Engineer: The target is a methyltransferase family protein from Actinomycetota, possibly just one domain: MATVMASGNADMELAAVELVDPRPDSNVAMIGCGPGVGVVAGARRAPNGMVIGLDPSAVMVERTRTRCRRERVEHLTRVERAAAESLPLPDRSQDAVVSVNNIQLWSDRSIGLDECVRVLAPGGVLVVLLHTWAMPDDVPYAEWVAELRTDLSARDVQVEPPQTQRFRSGPAMVLIGRSAR

The starting design is a 64-residue minibinder: MSIDDEEEEDLTDEEHQIIFLREQIIYLKEYVTKPEQKEKHKKQMIKFAEERGFDELLEELKEI

This is the structural model for those sequences.
């Protein structure tokens, strides 16, 4: 009895993979990978690389592993329990780092951003998608986005002007950054 | 193959939003440990559910 779990983030995770536009040999890290729609999509695009799904929830790690097995991409993936603040990845190892609807849940944003930038390869891309309604209510949207851009710029990530795009579950910020190192 | 895509395309926007919120509740329960952060996210999720009339989710959220 294989359980197929629908994902509320599916269209956003697919959009994130398109924004990354992996090469066939790309290494891609999916931070807070949820039930693994992005992990599977990335793995199909990078059959000579590796997609790692990382999530602090054991439930989500299990769902992602099940999805990868069902979709026959297990050999192209790693799925591990990890928080953004401690990524089990070498320095400069990832061509892309992706976060969809989880950056607001990190226990320490500064440490999480340090880890994302640490693991990015030279010229690597960071893609962050976050629903506008999931941002903290005590900080206006524009200020929250500007602070994130500032934090990333301080870490030598050149951030494109963020955009708001509509997805099935509502509007979301789309942020693309590139490591300047 | 598009089997997963077909299942998700059969869902209404409302059903996608409900699934999304249930996924976020998992993180609220399992991952968010700081009480102030948990309360902030809970309030945002309650507001989202109230605005959309998701009564079952709203009752579940209030019990967290």
């Amino acid at each position: 009895m294989a359980t197929v779990m629908a994902s509320g983030n599916a269209d956003m995770e697919l959009a994130a993979v398109e924004l990354v536009d992996p090469r066939p040999d790309s290494n891609v890290a999916m931070i807070g990978c949820g039930p693994g729609v992005g992990v599977v999509a990335g793995a199909r695009r990078a059959p000579n690389g590796m997609v790692i799904g990382l999530d602090p929830s054991a439930v989500m790690v299990e769902r992602t592993r099940t999805r990868c097995r069902r979709e026959r991409v297990e050999h192209l993936t790693r799925v591990e329990r990890a928080a953004a603040e401690s990524l089990p990845l070498p320095d400069r190892s990832q061509d892309a780092v992706v976060s969809v609807n989880n950056i607001q849940l990190w226990s320490d944003r500064s440490i999480g951003l340090d880890e994302c930038v640490r693991v990015l390869a030279p010229g690597g891309v960071l893609v962050v998608l976050l629903h506008t309604w999931a941002m903290p209510d005590d900080v206006p949207y524009a200020e929250w986005v500007a602070e994130l851009r500032t934090d990333l710029s301080a870490r030598d990530v050149q951030v494109e002007p963020p955009q708001t795009q509509r997805f099935r579950s509502g509007p979301a910020m789309v942020l693309i950054g590139r490591s300047a190192r | 193959m598009s089997i997963d895509d077909e299942e998700e395309e059969d869902l209404t926007d409302e059903e996608h939003q409900i699934i999304f919120l249930r996924e976020q509740i998992i993180y609220l329960k399992e991952y968010v440990t700081k009480p102030e952060q948990k309360e902030k996210h809970k309030k945002q999720m309650i507001k989202f559910a109230e605005e959309r009339g998701f009564d079952e989710l709203l009752e579940e959220l209030k019990e967290i």

Where does it sit?

Analyst: Binder helix 1 lies near the target's R67, R70 and E71. Helix 2 runs from the target's R168 past A6–N9 to D55–M60, and helix 3 faces its Q104, L105 and W133. Every structure and binding change here is computed, not measured.

Engineer: The first trial swaps E23Y in helix 2 and Q44K in helix 3. Is affinity left intact?

Analyst: Yes, predicted affinity is intact. Y23 trades a hydrogen bond to the target's G8 backbone for bonds to its V4 and A6 backbones and R63. K44 keeps the glutamine's bonds to the target's W133 and M135 backbones and adds packing. The extra contacts bring no net gain, so the starting design remains the current lead.

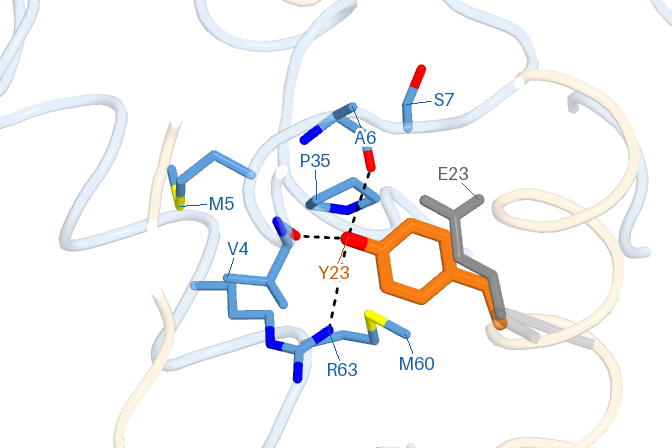
E23Y near target A6, P35, M60 and R63, with the old side chain gray, the new one orange and target residues blue. Throughout, dashed lines are the polar contacts of just the one model drawn; only those that persist from model to model count as bonds in the text.

Engineer: What do E8M, in helix 1, and E23Q do to complex formation?

Analyst: They are predicted to leave it unaffected, and neither is kept. M8 leaves the target's A6 and S7 for A10, while its backbone still bonds to R168. Q23 rests on the target's P35 and M60 as glutamate does, suggesting that this contact needs no charge.

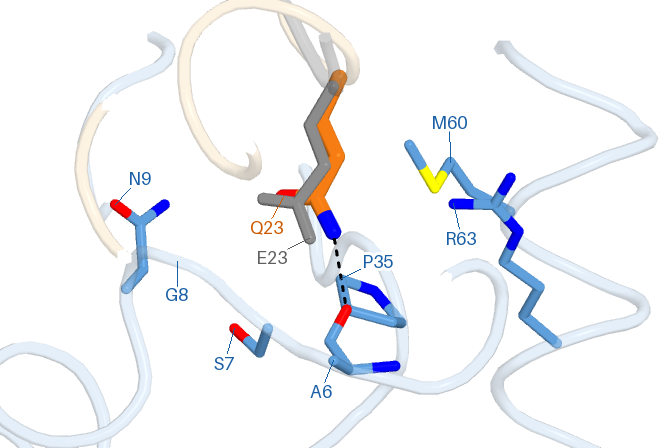
E23Q with target A6, G8, P35 and M60.

Engineer: Do D13N in helix 2 and F48R in helix 3 undermine what the current lead does well?

Analyst: No, the variant keeps pace in the predictions, without replacing it. Neutral N13 gives up a salt bridge but still touches the target's R168. R48 lies against the target's W133, like the phenylalanine, and also bonds to its backbone. A loss and a gain may cancel, or both may be minor.

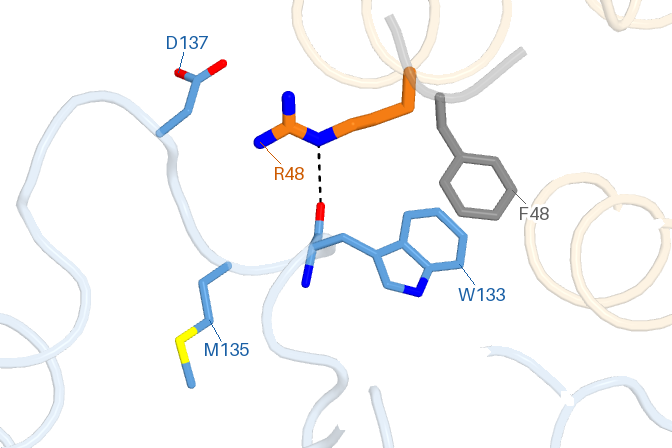
F48R with target W133, M135 and D137.

Engineer: True or false: H41L, in helix 3, would favor binding.

Analyst: True, as modelled, and it becomes the current lead. Histidine bonds to the target's Q104 backbone and touches Q104 and L105, whereas leucine simply packs against Q104. The binder's Q37 picks up that backbone bond, and its Q44 now bonds to target D137. A nonpolar side chain may seat this helix better, leaving the hydrogen bonding to its neighbors.

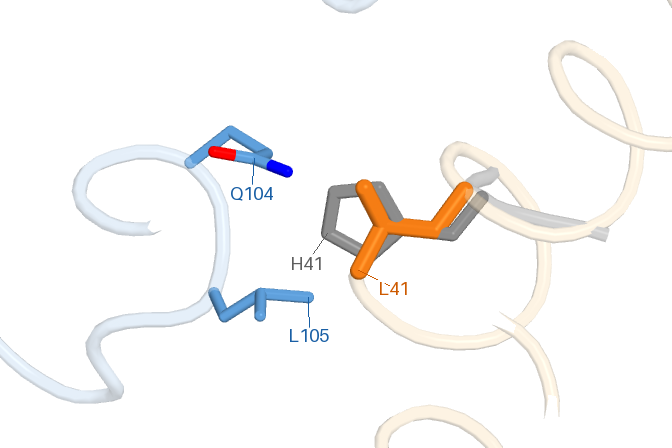
H41L beside target Q104 and L105.

Engineer: Does E23S make the association less stable?

Analyst: No, predicted stability is about the same, and E23 stays. The short serine only grazes the target's S7 and M60, losing P35 and the G8 backbone bond. The binder's E8 forms new bonds nearby, which may compensate, but the glutamate at 23 looks dispensable.

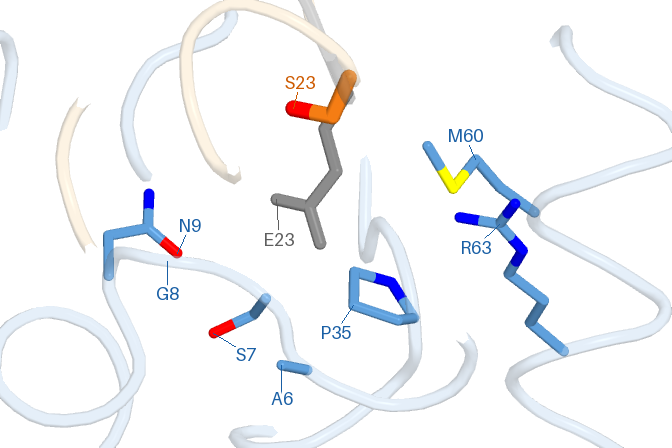
E23S with target S7, G8, P35 and M60.

Engineer: Does affinity survive D5L, in helix 1?

Analyst: Yes, expected affinity is essentially unchanged. Leucine removes a negative charge near the target's E71 and packs against its L14. Both sound useful chemically, yet the design does no better, so the swap is dropped.

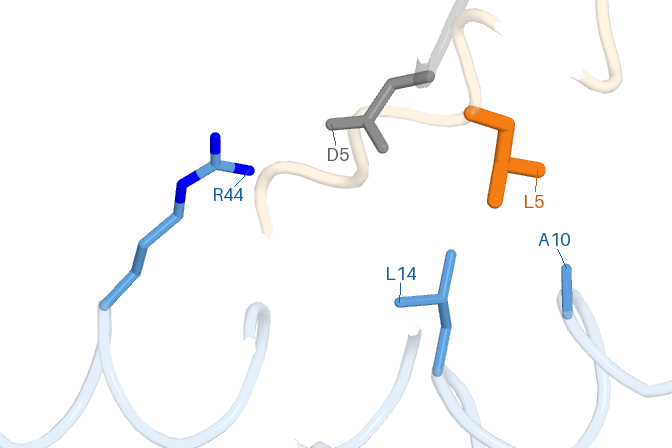
D5L with target A10, L14 and R44.

Engineer: How does complex formation respond to D5E together with Q44K?

Analyst: It is predicted to be favored, and both swaps join the current lead. E5 is no longer close to the target's E71 and just brushes L14. K44 turns a hydrogen bond with target D137 into a salt bridge, bonds to the W133 and M135 backbones, and packs against W133 and P136. Lysine plausibly suits that acidic neighbor, but it brought no gain alongside E23Y, so neither swap can take sole credit.

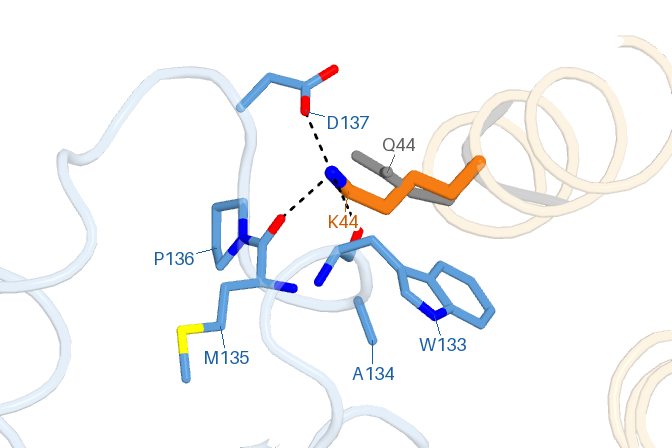
Q44K beside target W133, M135, P136 and D137.

Engineer: Do F20Q and Y27H, both in helix 2, undermine the current lead?

Analyst: Yes, predicted binding is far weaker. Q20 keeps the target's G8 and H131 but loses N9, W133 and S169. H27 still bonds to target D55, yet no longer covers P56 and S57. The large aromatic rings probably fill space that smaller polar groups cannot, though their shares are not separated here.

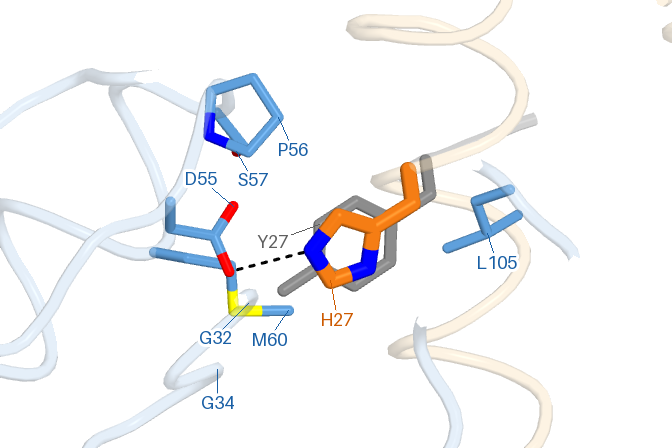
Y27H with target D55, P56, S57, M60 and L105.

Engineer: True or false: I19V with E30D, in helix 2, would favor binding.

Analyst: False; the pair is predicted to disfavor it. Each side chain loses a carbon. V19 still touches the target's A6, S7 and G8, while D30 loses glutamate's hydrogen bond to target S57. Shorter reach may be the cost, although looser packing by valine could contribute.

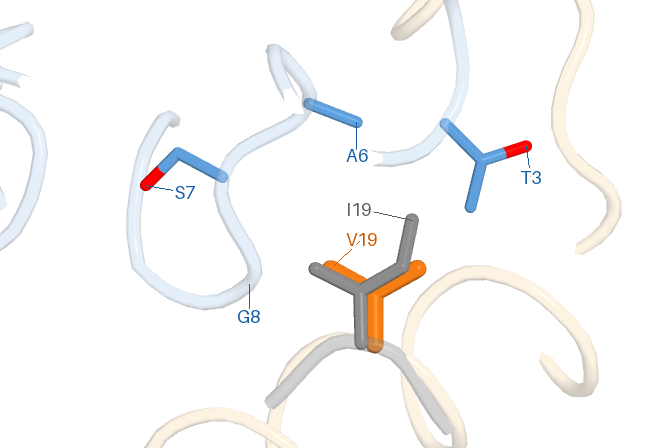
I19V against target A6, S7 and G8.

Engineer: Is the association less stable with E23D and L41G?

Analyst: Yes, much less stable in the model. D23 exchanges the target's S7, G8 and P35 for a salt bridge with R63. G41 has no side chain to lay against target Q104, and glycine also tends to weaken helices. Since position 23 has tolerated other swaps, L41G is the likelier cause, though that is an inference.

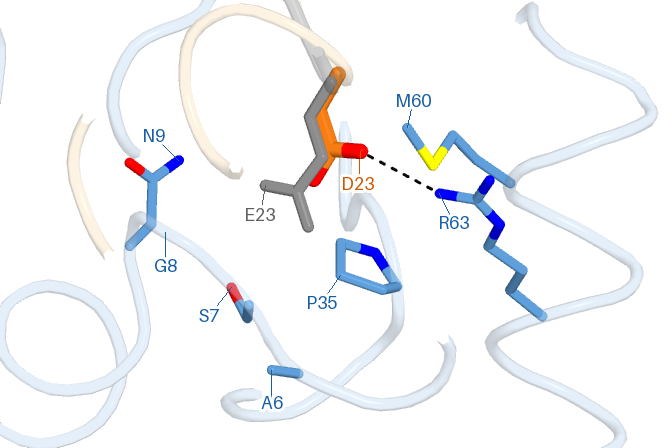
E23D with target G8, P35, M60 and R63.

Engineer: Do D4Q in helix 1 and M45Y in helix 3 leave affinity as it is?

Analyst: No, predicted affinity increases, and both enter the current lead. D4 forms salt bridges with the target's R67 and R70 but sits near its acidic E71. Neutral Q4 avoids that repulsion, bonds to R67 and the V37 backbone, and packs against V37 and V40. Where M45 has no lasting contact, Y45 bonds to target Q104 and rests against W133. Either swap, or both, could explain the gain.

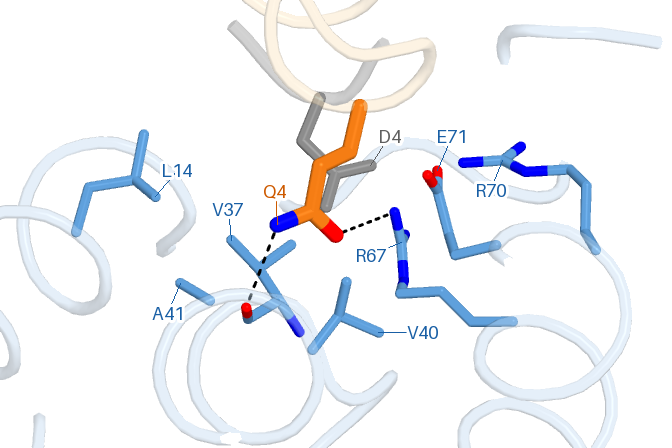
D4Q with target V37, V40, R67, R70 and E71.

Engineer: What is the outlook for complex formation with Q4E and F20D?

Analyst: It is predicted to be strongly disfavored. E4 holds none of the glutamine's contacts, and the binder's E7 loses its salt bridges to target R67 and R70. D20 bonds to the target's H131 but abandons N9, N101 and W133. Earlier leads tolerate an acid at 4, so I suspect the missing ring more.

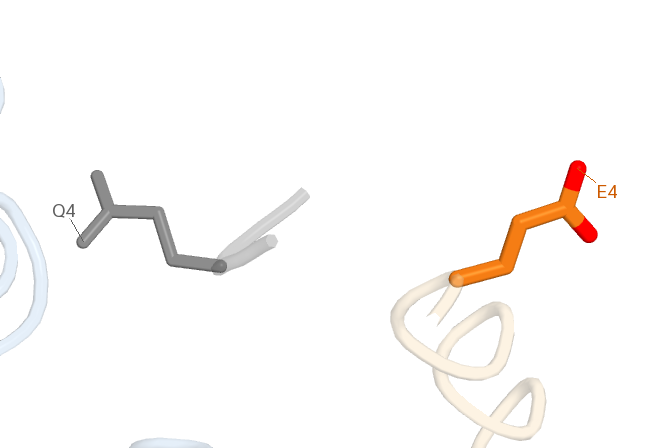
Q4E, with the old binder laid onto the new pose and no target residue close enough to draw.

Engineer: Do E8L in helix 1 and H16K in helix 2 undermine the current lead?

Analyst: Yes, severely, according to the prediction. L8 packs against the target's A10 and L14 but loses the salt bridge and backbone bond to R168. K16 gives up histidine's hold on target G8 and R168, and puts a positive charge beside that arginine. Removing an acid while adding a base there probably hurts. E8M was tolerated earlier, which points tentatively toward H16K.

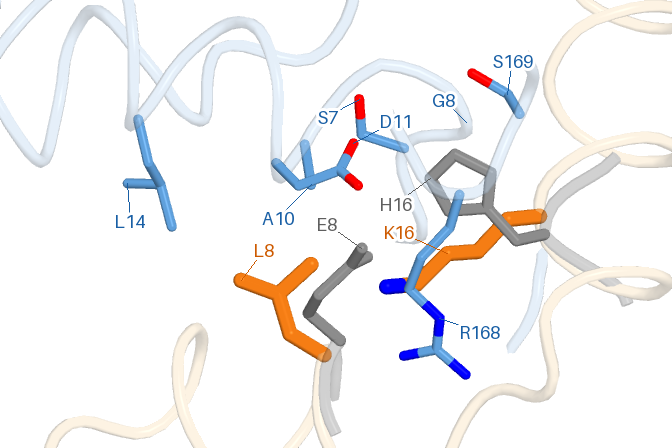
H16K and E8L with target G8, A10, L14 and R168.

Engineer: True or false: E15Q with F20D, both in helix 2, would favor binding.

Analyst: False; computed binding is far weaker. Binder position 15 makes no stable contact with either side chain, while D20 again loses the target's N9, N101 and W133. This is the clearest hint that a small charged group cannot replace the phenylalanine's broad packing.

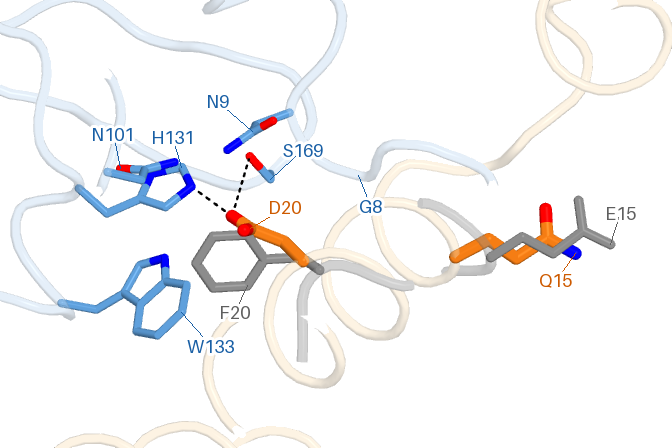
F20D and E15Q, with target G8, N9, N101, H131 and W133.

Engineer: Do F20D and Y27A make the association less stable?

Analyst: Yes, predicted stability falls sharply. D20 keeps the target's G8, N9 and H131 but misses N101 and W133. A27 touches only target L105, losing the D55 bond and the packing on P56 and M60. Other F20D variants also fare far worse, so the alanine's own cost is unclear.

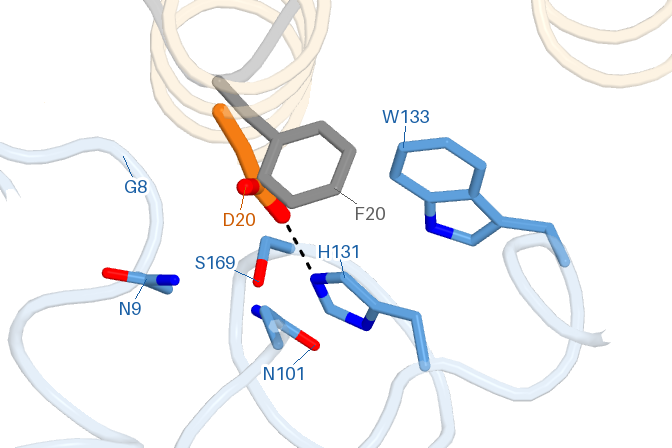
F20D with target G8, N9, N101, H131 and W133.

Engineer: Which design is best overall?

Analyst: The one carrying D4Q, D5E, H41L, Q44K and M45Y. It is predicted to bind far better than the start, with a confidently modelled interface: MSIQEEEEEDLTDEEHQIIFLREQIIYLKEYVTKPEQKEKLKKKYIKFAEERGFDELLEELKEI

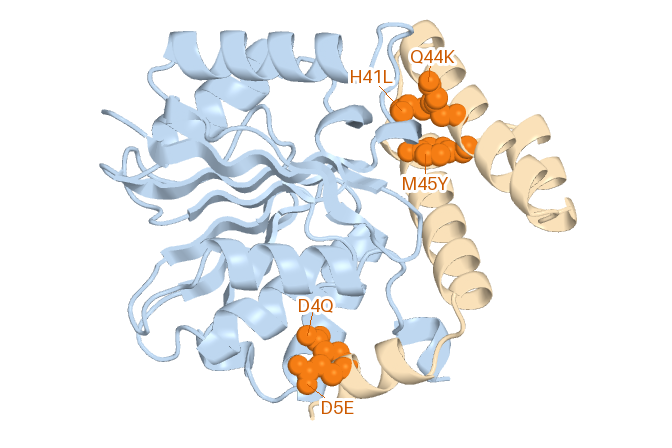
The final complex, with the target pale blue, the binder pale orange and side chains that differ from the start as orange spheres.

Engineer: So what does this target want from a binder?

Analyst: The predictions favor large aromatics on helix 2: F20 against the target's G8, N101, H131 and W133, and probably Y27 across D55, P56 and M60. On helix 3 they favor a nonpolar leucine at 41 against target Q104, the only gain traced to a single swap.

With support only from paired swaps, they also favor a neutral amide at binder position 4, glutamate at 5, lysine at 44 and tyrosine at 45. They favor keeping the binder's E8 and H16 near target R168, and I19 and E30 at full length. Position 23 accepts varied side chains.

The swaps to avoid, judging from the pairs predicted to weaken binding, are smaller polar or acidic residues at 20, glycine at 41, and a positive charge at 16 beside the target's R168.